Designing an antibody Fv against a KTSC domain-containing protein

Target, from Haladaptatus pallidirubidus: MPNQQPISALESTPDEIRVNLGEWVRVQSSNIHRVSYSKFDQVLAIEFHGGREYWYRGVPESIWEGLLAASSKGGYHHQNIKWDFPYVQVRGP

Starting Fv: VH: EVQLVESGGGLVQPGGSLRLSCAASGYTITERGMNWVRQAPGKGLEWVGWIRPRSGLTTYAADFKRRFTFSLDTSKSTAYLQMNSLRAEDTAVYYCAKVAVVDEKGAEILDVWGQGTLVTVSS VL: DIQMTQSPSSLSASVGDRVTITCSASQDVYRFLNWYQQKPGKAPKVLIYFANRLQSGVPSRFSGSGSGTDFTLTISSLQPEDFATYYCQQDWGSPYTFGQGTKVEIK

This is the structural model for those sequences.
Amino acid sequence: MPNQQPISALESTPDEIRVNLGEWVRVQSSNIHRVSYSKFDQVLAIEFHGGREYWYRGVPESIWEGLLAASSKGGYHHQNIKWDFPYVQVRGP
Amino acid sequence: EVQLVESGGGLVQPGGSLRLSCAASGYTITERGMNWVRQAPGKGLEWVGWIRPRSGLTTYAADFKRRFTFSLDTSKSTAYLQMNSLRAEDTAVYYCAKVAVVDEKGAEILDVWGQGTLVTVSS
Amino acid sequence: DIQMTQSPSSLSASVGDRVTITCSASQDVYRFLNWYQQKPGKAPKVLIYFANRLQSGVPSRFSGSGSGTDFTLTISSLQPEDFATYYCQQDWGSPYTFGQGTKVEIK
């Protein structure tokens, strides 16, 4: 199908973030579905059950490694990620 | 009103140590932690690092990792910068600064700064 | 670390001139770029955040533009109180590096 987009709808997003995330890792958690990380961009992506997806920036690799190793992914997120790093919701309601 | 007050600067010999304090009022230091920025005389601003409030994770610009240590005392609403193995090039005014999130994309600025405290490293 | 390079390192201009300062990042910082003003003996203050958004209380003669790696601060009509040093700073990735500064002197 040819691309017939209105000009005005496309002009509103010059600040789109394009991060090359690593392979997504599915985790066992009541809240978190899967996680991914970009070492180059220092971006941690978290997708929750239900499809909401957040990107946290300025996240060192040690936090990513700790998340993968944690027995409670949701607890680790709350303690070490949620309140310490700036984030944006990229998908979901 | 948010206020940040640095203290602990002074004259120290090369190889020495110094501990700077940043007392915060009107700001809950456990919310966003504290940033440190320095400025050598006649030179530009240099971000030294950040201590995060919940995890206590510290992030340093590469030149400082080995010699500088941040800490927080949340009961006193005070951040600390411990400087060891000081060199002449560490002579600078040291600022503490708080971050504010100013946009829906999570943009951050250093919106409140202390007055700075001078550290002079000289023999 | 993301390197921030400002140009020029200093400039002289007359009251009423249009002044342009550039900042280049060593990698994509999207729009996570801030501009600070510092007057002698004072701590810096933010002028522009997120590349082009004016901080509250800052005169409208200040504006910012750019995204990705190349950014510009513009003062449309230089005033005597604009004598200061200007710094860009990226907040995309840690460490949150500053440019080396641009000193603006009034002729």

The site included a hydrophobic stretch at target I17 and V19, a loop at F40 and D41, a strand carrying R57, and the segment from N80 to V88. The starting light chain faced the first two, the heavy chain faced the last, and both reached R57. Numbering is sequential along each chain. All structures and binding outcomes here came from computer prediction, and none was measured in an experiment. Each design was built on, and compared with, the best so far, called the incumbent.

Design 1. Heavy-chain T28->D and K105->I with light-chain R31->K and W92->F gave a large predicted loss. No reliable binding geometry emerged. Light-chain W92 in CDR-L3 had lain against target I17, V19, D41, V43 and R57, far more surface than the other mutated residues covered, making its smaller replacement the likeliest cause.

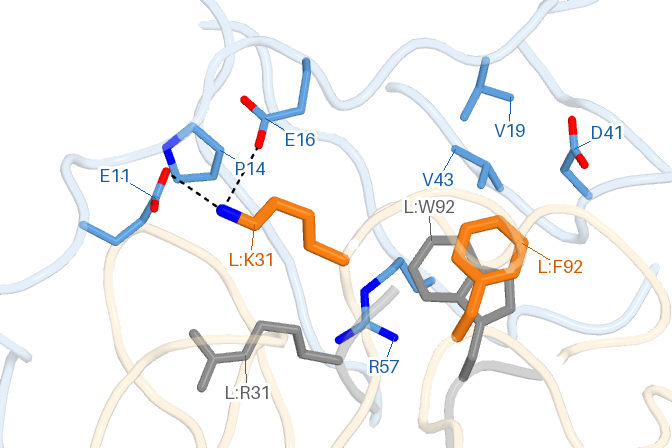
Light-chain W92->F and R31->K near target E16, V19, D41, V43 and R57, with old side chains gray, new ones orange and target residues blue. Each close-up shows one of several predicted models, with close polar atoms joined by dashes; the description keeps to bonds found in a majority of the models.

Design 2. With light-chain W92->Q alone, predicted affinity decreased sharply. Again the Fv could not be placed with confidence. Tryptophan's broad, flat ring can cover both aliphatic side chains and an arginine, and a flexible amide probably could not fill that role.

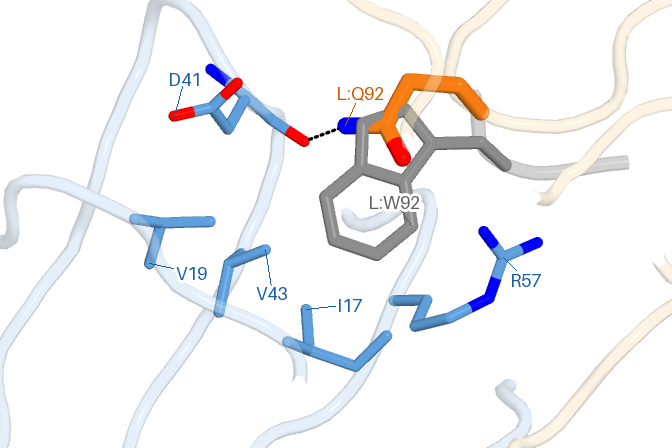
Light-chain W92->Q among target I17, V19, D41, V43 and R57.

Design 3. Heavy-chain R54->F and G106->V underperformed in silico. The pose moved. In CDR-H2, heavy-chain F54 still lay on target W83 but traded a backbone hydrogen bond to Q79 for one to D84. In CDR-H3, heavy-chain V106 kept the backbone bond to target R57 and reached V88. Removing a positive charge near the acidic D84 may have contributed.

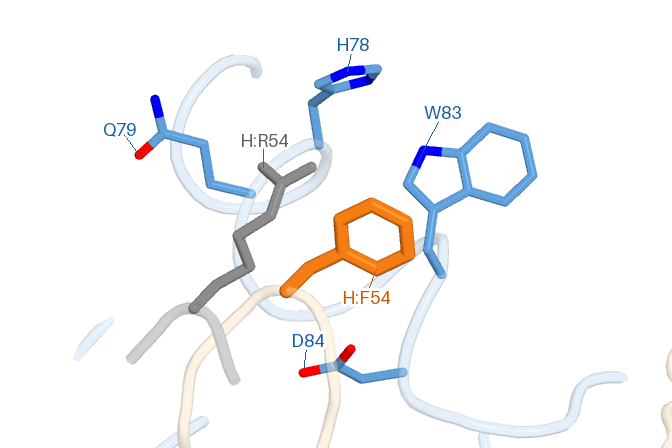
Heavy-chain R54->F beside target Q79, W83 and D84.

Design 4. Heavy-chain K105->E with light-chain D91->S, W92->F and S94->T scored far below the incumbent. The complex was too uncertain to read. Besides removing the tryptophan, these mutations took away the acid of light-chain D91, which had formed a salt bridge with target R57. Either could have mattered.

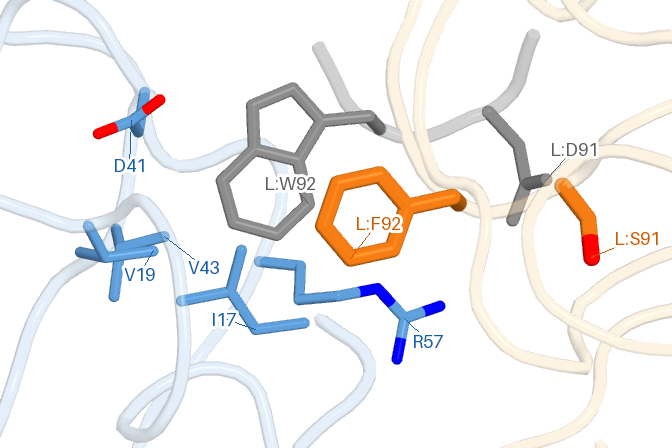
Light-chain W92->F and D91->S near target I17, V43 and R57.

Design 5. Heavy-chain S55->R and E104->I were predicted to be harmful. Heavy-chain S55 had hydrogen-bonded to target D84; in a shifted pose, the arginine instead met Q79 and bonded to N80. Heavy-chain I104 found no lasting partner. Heavy-chain L57 also left target P60, and light-chain F32 left I17, so the cost may have been spread across the interface.

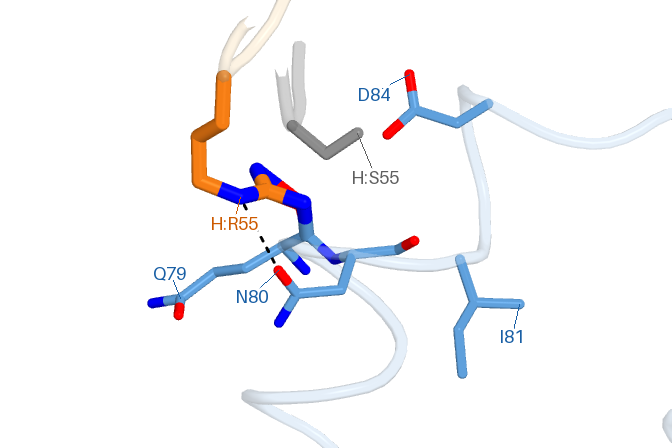
Heavy-chain S55->R near target Q79, N80 and D84, with the old binder laid onto the new pose.

Design 6. Heavy-chain R52->Y, R54->S and S55->Q with light-chain F50->H brought a steep predicted loss. No dependable pose remained. Light-chain F50 had made no lasting contact, whereas the heavy-chain residues had enclosed target D84 and its aromatic neighbors W83 and F85. Stripping the positive charge from this part of CDR-H2 was a plausible cause.

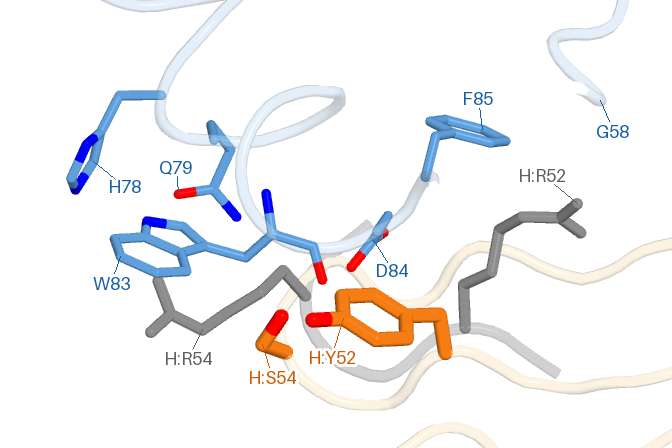
Heavy-chain R52->Y and R54->S near target W83, D84 and F85, overlaid on the earlier pose.

Design 7. Heavy-chain S55->F and G106->A with light-chain F50->M and Y96->R left predicted affinity about unchanged, and the incumbent stayed. Heavy-chain F55 gave up the bonds to target D84 and rested on Q79 and N80, while A106 preserved the backbone bond to target R57. Light-chain M50 remained out of contact, and light-chain R96 put a like charge near target R57. New contacts between heavy-chain K105 and target Y87 may have offset the costs.

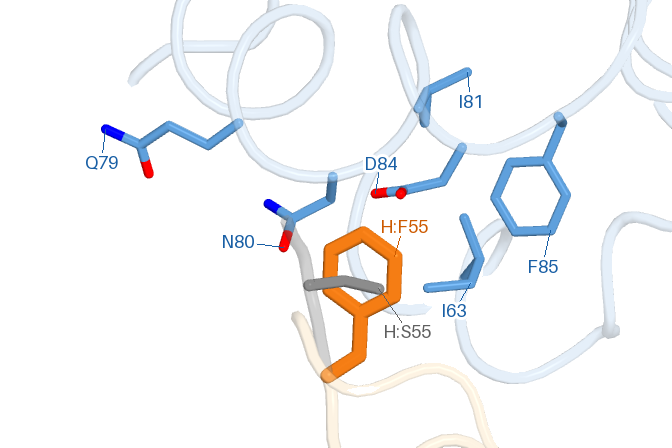
Heavy-chain S55->F near target Q79, N80 and D84.

Design 8. Light-chain S94->I produced a predicted gain and became the incumbent. The isoleucine retained the backbone hydrogen bond to target Q42 and added contact with G58, although light-chain Y30 drew away from the R18 side of its contact surface. Glycine leaves the backbone exposed, and covering it may have helped, though this need not be the only way to use the position.

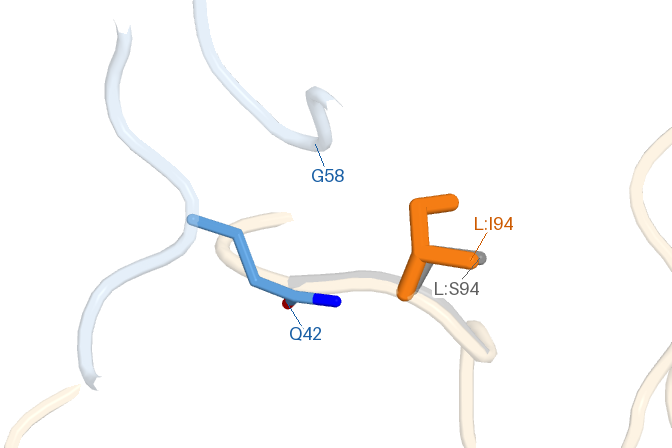
Light-chain S94->I beside target Q42 and G58.

Design 9. Predicted affinity decreased with heavy-chain L57->E, E104->D and K105->R plus light-chain I94->T. Heavy-chain R105 gained a salt bridge to target D15, and D104 stayed peripheral. Light-chain T94 added a hydrogen bond to target Q42 but left G58, while heavy-chain E57 lost target I63. Exposed polar bonds compete with water and perhaps did not repay the lost packing.

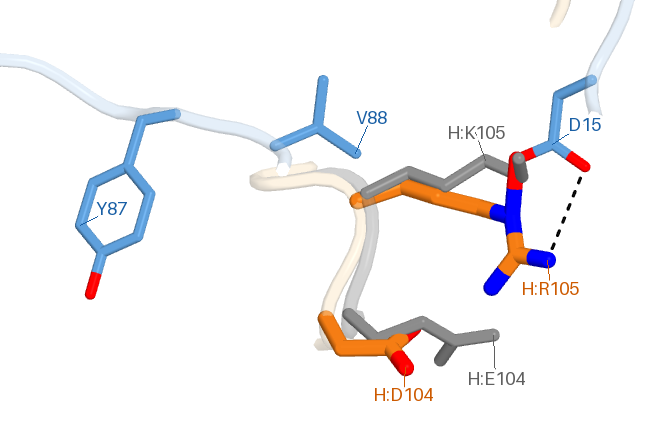
Heavy-chain K105->R and E104->D near target D15, Y87 and V88.

Design 10. Heavy-chain E31->D, E104->Y and K105->F with light-chain G93->V outperformed the incumbent in silico and replaced it. The pose shifted. Where the lysine had rested only on target V88, heavy-chain F105 met I17, W55, R57, Y87 and V88, a largely hydrophobic surface suited to a ring. Light-chain V93 settled against target D41 and Q42, and light-chain I94 moved from G58 to P60. Heavy-chain D31 and Y104 only grazed the target. The added packing probably helped, but no mutation could be credited alone.

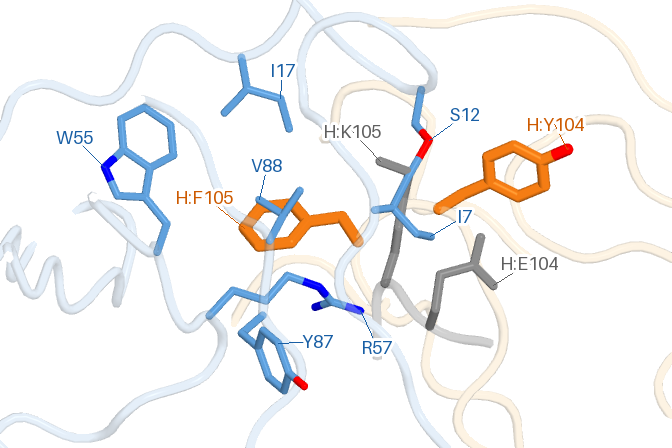
Heavy-chain K105->F and E104->Y near target I7, I17, W55, R57, Y87 and V88.

Design 11. Heavy-chain Y104->E and light-chain I94->L were predicted to be very harmful. Light-chain L94 kept the backbone bond to target Q42 but lost P60, and light-chain W92 slipped off target V43. Heavy-chain position 104 was marginal before and after. Leucine branches farther from the backbone than isoleucine and may have reseated CDR-L3, but these modest changes did not fully explain so large a loss.

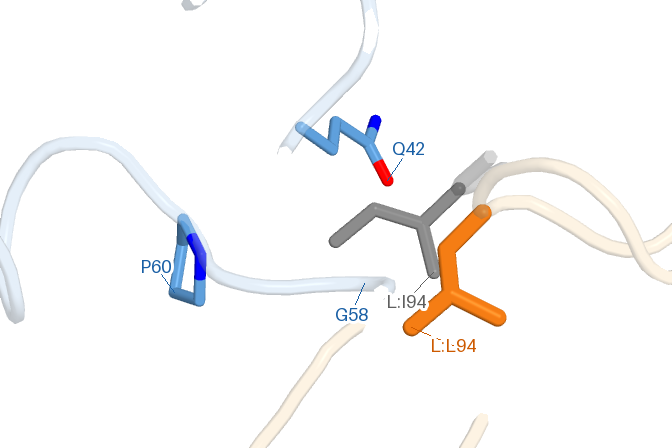
Light-chain I94->L near target Q42, G58 and P60.

Design 12. Heavy-chain R32->H, V101->I, D103->G and G106->Q scored above the incumbent and were carried forward. Heavy-chain Q106 kept the backbone bond to target R57, lay along P86 and Y87, and hydrogen-bonded to the Y87 backbone. Heavy-chain position 101 moved from target Q4 to P86, while H32 and G103 made no persistent contact. Heavy-chain F105 lost target I17, W55 and its backbone bond to R57, so the better grip around P86 and Y87 presumably outweighed that cost.

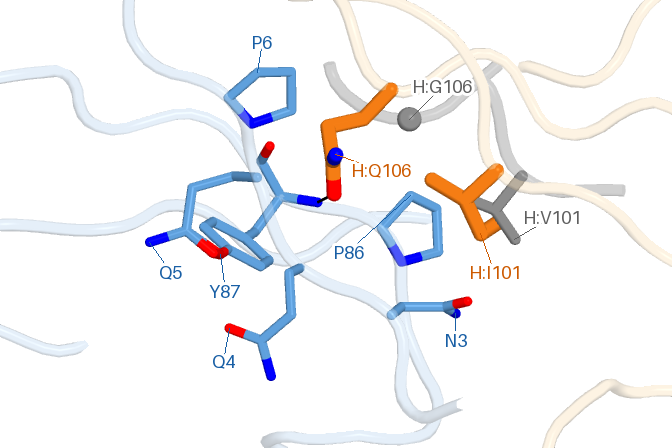
Heavy-chain G106->Q and V101->I near target Q4, P86 and Y87.

Design 13. Heavy-chain Y104->E on its own caused a predicted loss. The tyrosine had merely brushed target P6 and I7, and the glutamate brushed A9 and V88. Elsewhere, heavy-chain W50 lost target P60. Direct contacts explained little; the added charge or an altered CDR-H3 conformation may have been responsible.

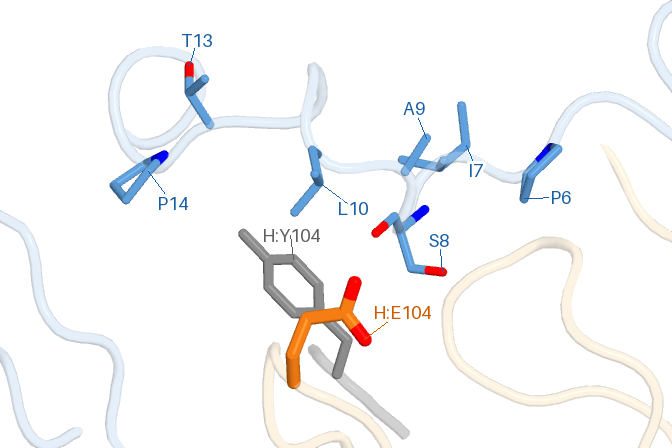
Heavy-chain Y104->E near target P6, I7 and A9.

Design 14. Heavy-chain R52->K, R54->L, L57->E and G103->S underperformed badly in silico. The model found no trustworthy arrangement. Heavy-chain R52 had bonded to the backbone of target D84, R54 had covered W83, and L57 had covered P60 and I63. Lysine keeps arginine's charge but lacks its flat hydrogen-bonding group, and glutamate is a poor match for a hydrophobic patch, so several effects may have combined.

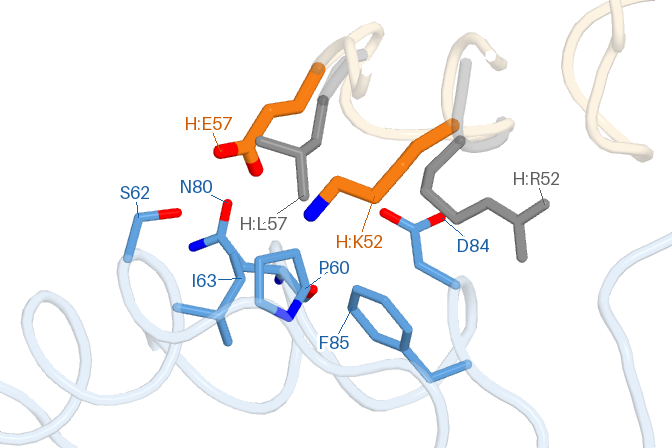
Heavy-chain R52->K and L57->E near target P60, I63, D84 and F85, overlaid on the earlier pose.

Design 15. For heavy-chain I101->Q and Q106->Y with light-chain F32->E and W92->H, predicted affinity fell steeply. The pose became unreliable. The heavy-chain pair had held target P86, and both light-chain rings had lain against I17 and R57. Both regions were altered at once, though losing the tryptophan might have sufficed.

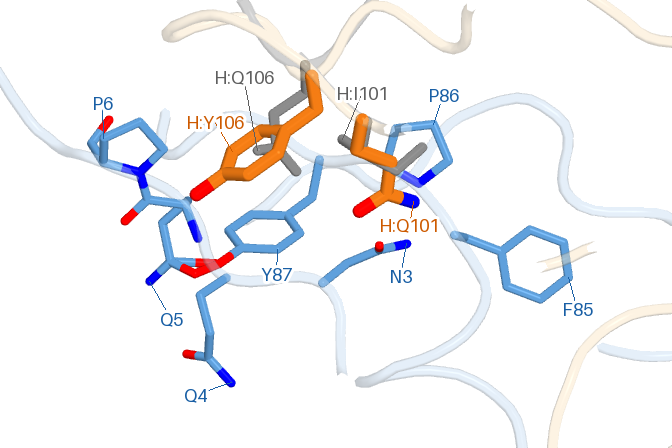
Heavy-chain Q106->Y and I101->Q near target P86 and Y87, overlaid on the earlier pose.

Design 16. Heavy-chain L57->Y and I101->N with light-chain D91->G and W92->L scored well below the incumbent. Light-chain G91 lost the salt bridge to target R57, and L92 scarcely reached that residue. As the pose moved, heavy-chain N101 and Q106 left target P86. Heavy-chain Y57 bonded to target S62 and Y104 met W55, Y56 and R57, but these contacts apparently could not replace the CDR-L3 anchor.

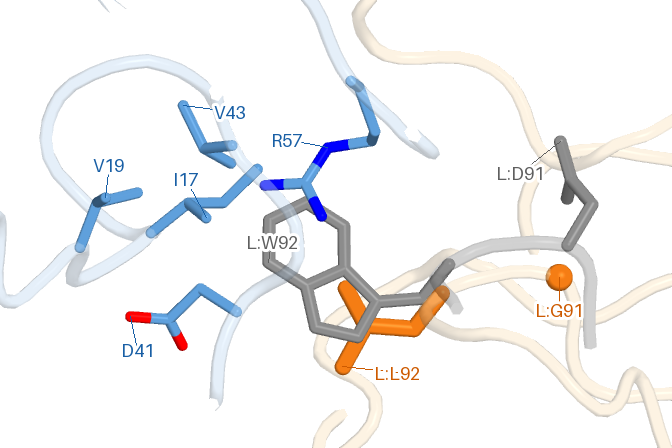
Light-chain W92->L and D91->G near target I17, V19, V43 and R57.

Design 17. Heavy-chain R52->Q, Y104->L and A107->S with light-chain Y30->L led to a large predicted loss. Heavy-chain Q52 still bonded to the backbone of target D84 but lost F85, and positions 104 and 107 remained marginal. In CDR-L1, light-chain L30 kept target I17 but lost E16 and the hydrogen bond to the R18 backbone, which a leucine side chain cannot make. Both ends of the interface were probably weakened.

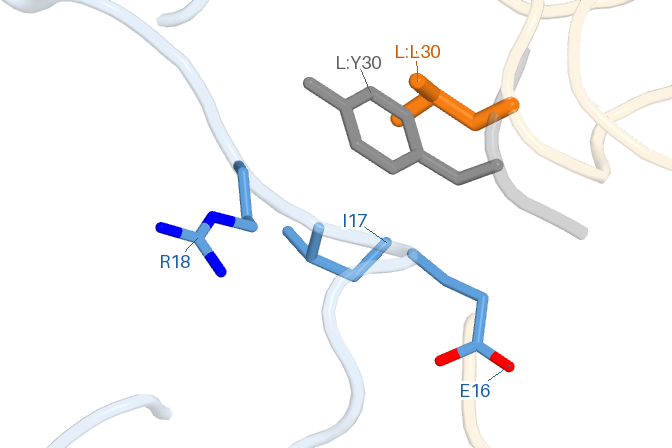
Light-chain Y30->L beside target E16, I17 and R18.

Design 18. Light-chain Y30->N and I94->Q were predicted to be helpful and gave a new incumbent. Light-chain N30 lay against target I17 and R18 and hydrogen-bonded to both the backbone and side chain of R18, suggesting that polar pairing mattered more here than a ring. Light-chain Q94 preserved the backbone bond to target Q42, and heavy-chain F105 regained I17. Neither mutation was tested separately.

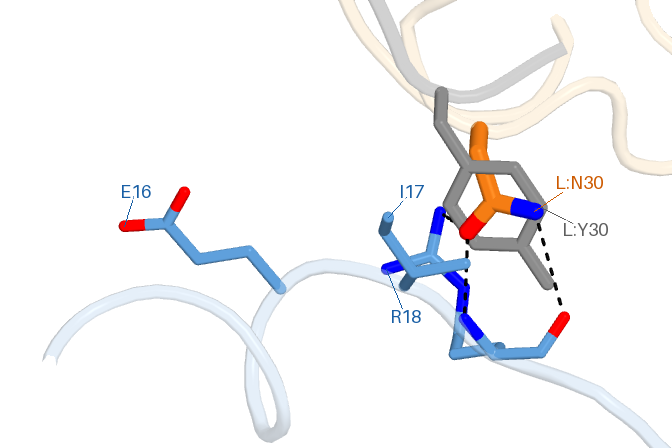
Light-chain Y30->N beside target E16, I17 and R18.

Design 18 was the best overall, with a confidently modelled interface and a large predicted gain over the start. It carried heavy-chain E31->D, R32->H, V101->I, D103->G, E104->Y, K105->F and G106->Q, and light-chain Y30->N, G93->V and S94->Q.

Final Fv: VH: EVQLVESGGGLVQPGGSLRLSCAASGYTITDHGMNWVRQAPGKGLEWVGWIRPRSGLTTYAADFKRRFTFSLDTSKSTAYLQMNSLRAEDTAVYYCAKVAIVGYFQAEILDVWGQGTLVTVSS VL: DIQMTQSPSSLSASVGDRVTITCSASQDVNRFLNWYQQKPGKAPKVLIYFANRLQSGVPSRFSGSGSGTDFTLTISSLQPEDFATYYCQQDWVQPYTFGQGTKVEIK

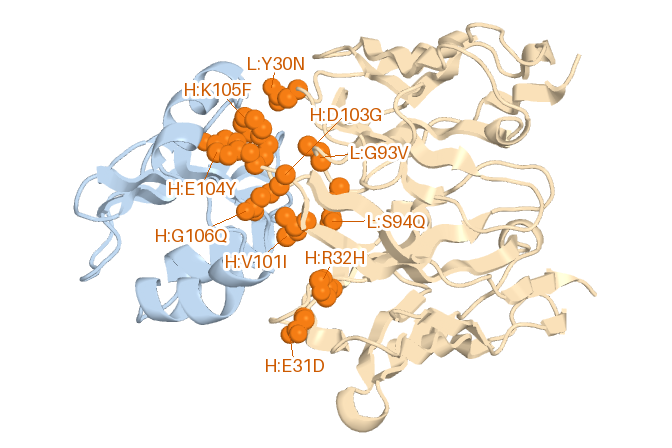
The final complex, with the target pale blue, the binder pale orange and side chains that differ from the start as orange spheres.

The predictions favored, above all, light-chain W92 over target I17, V19, V43 and R57, with acidic light-chain D91 pairing with R57. Every design that replaced the tryptophan suffered a large predicted loss. At the other end, they favored heavy-chain R52 and R54 around target W83 to F85, and hydrophobic heavy-chain L57 on P60 and I63, although these were only tested in combinations.

Between those anchors, the favored designs had an aromatic heavy-chain F105 near target I17, an aliphatic I101 on P86, and a Q106 amide reaching the Y87 backbone. On the light chain, they had a hydrogen-bonding side chain at 30 for target R18 and a small hydrophobe at 93 against D41 and Q42. Light-chain position 94 accepted isoleucine or glutamine, with its backbone bonded to target Q42. The predictions argued against shrinking light-chain W92, removing the charge of light-chain D91 or the CDR-H2 arginines, and placing glutamate at heavy-chain 57 or back at 104.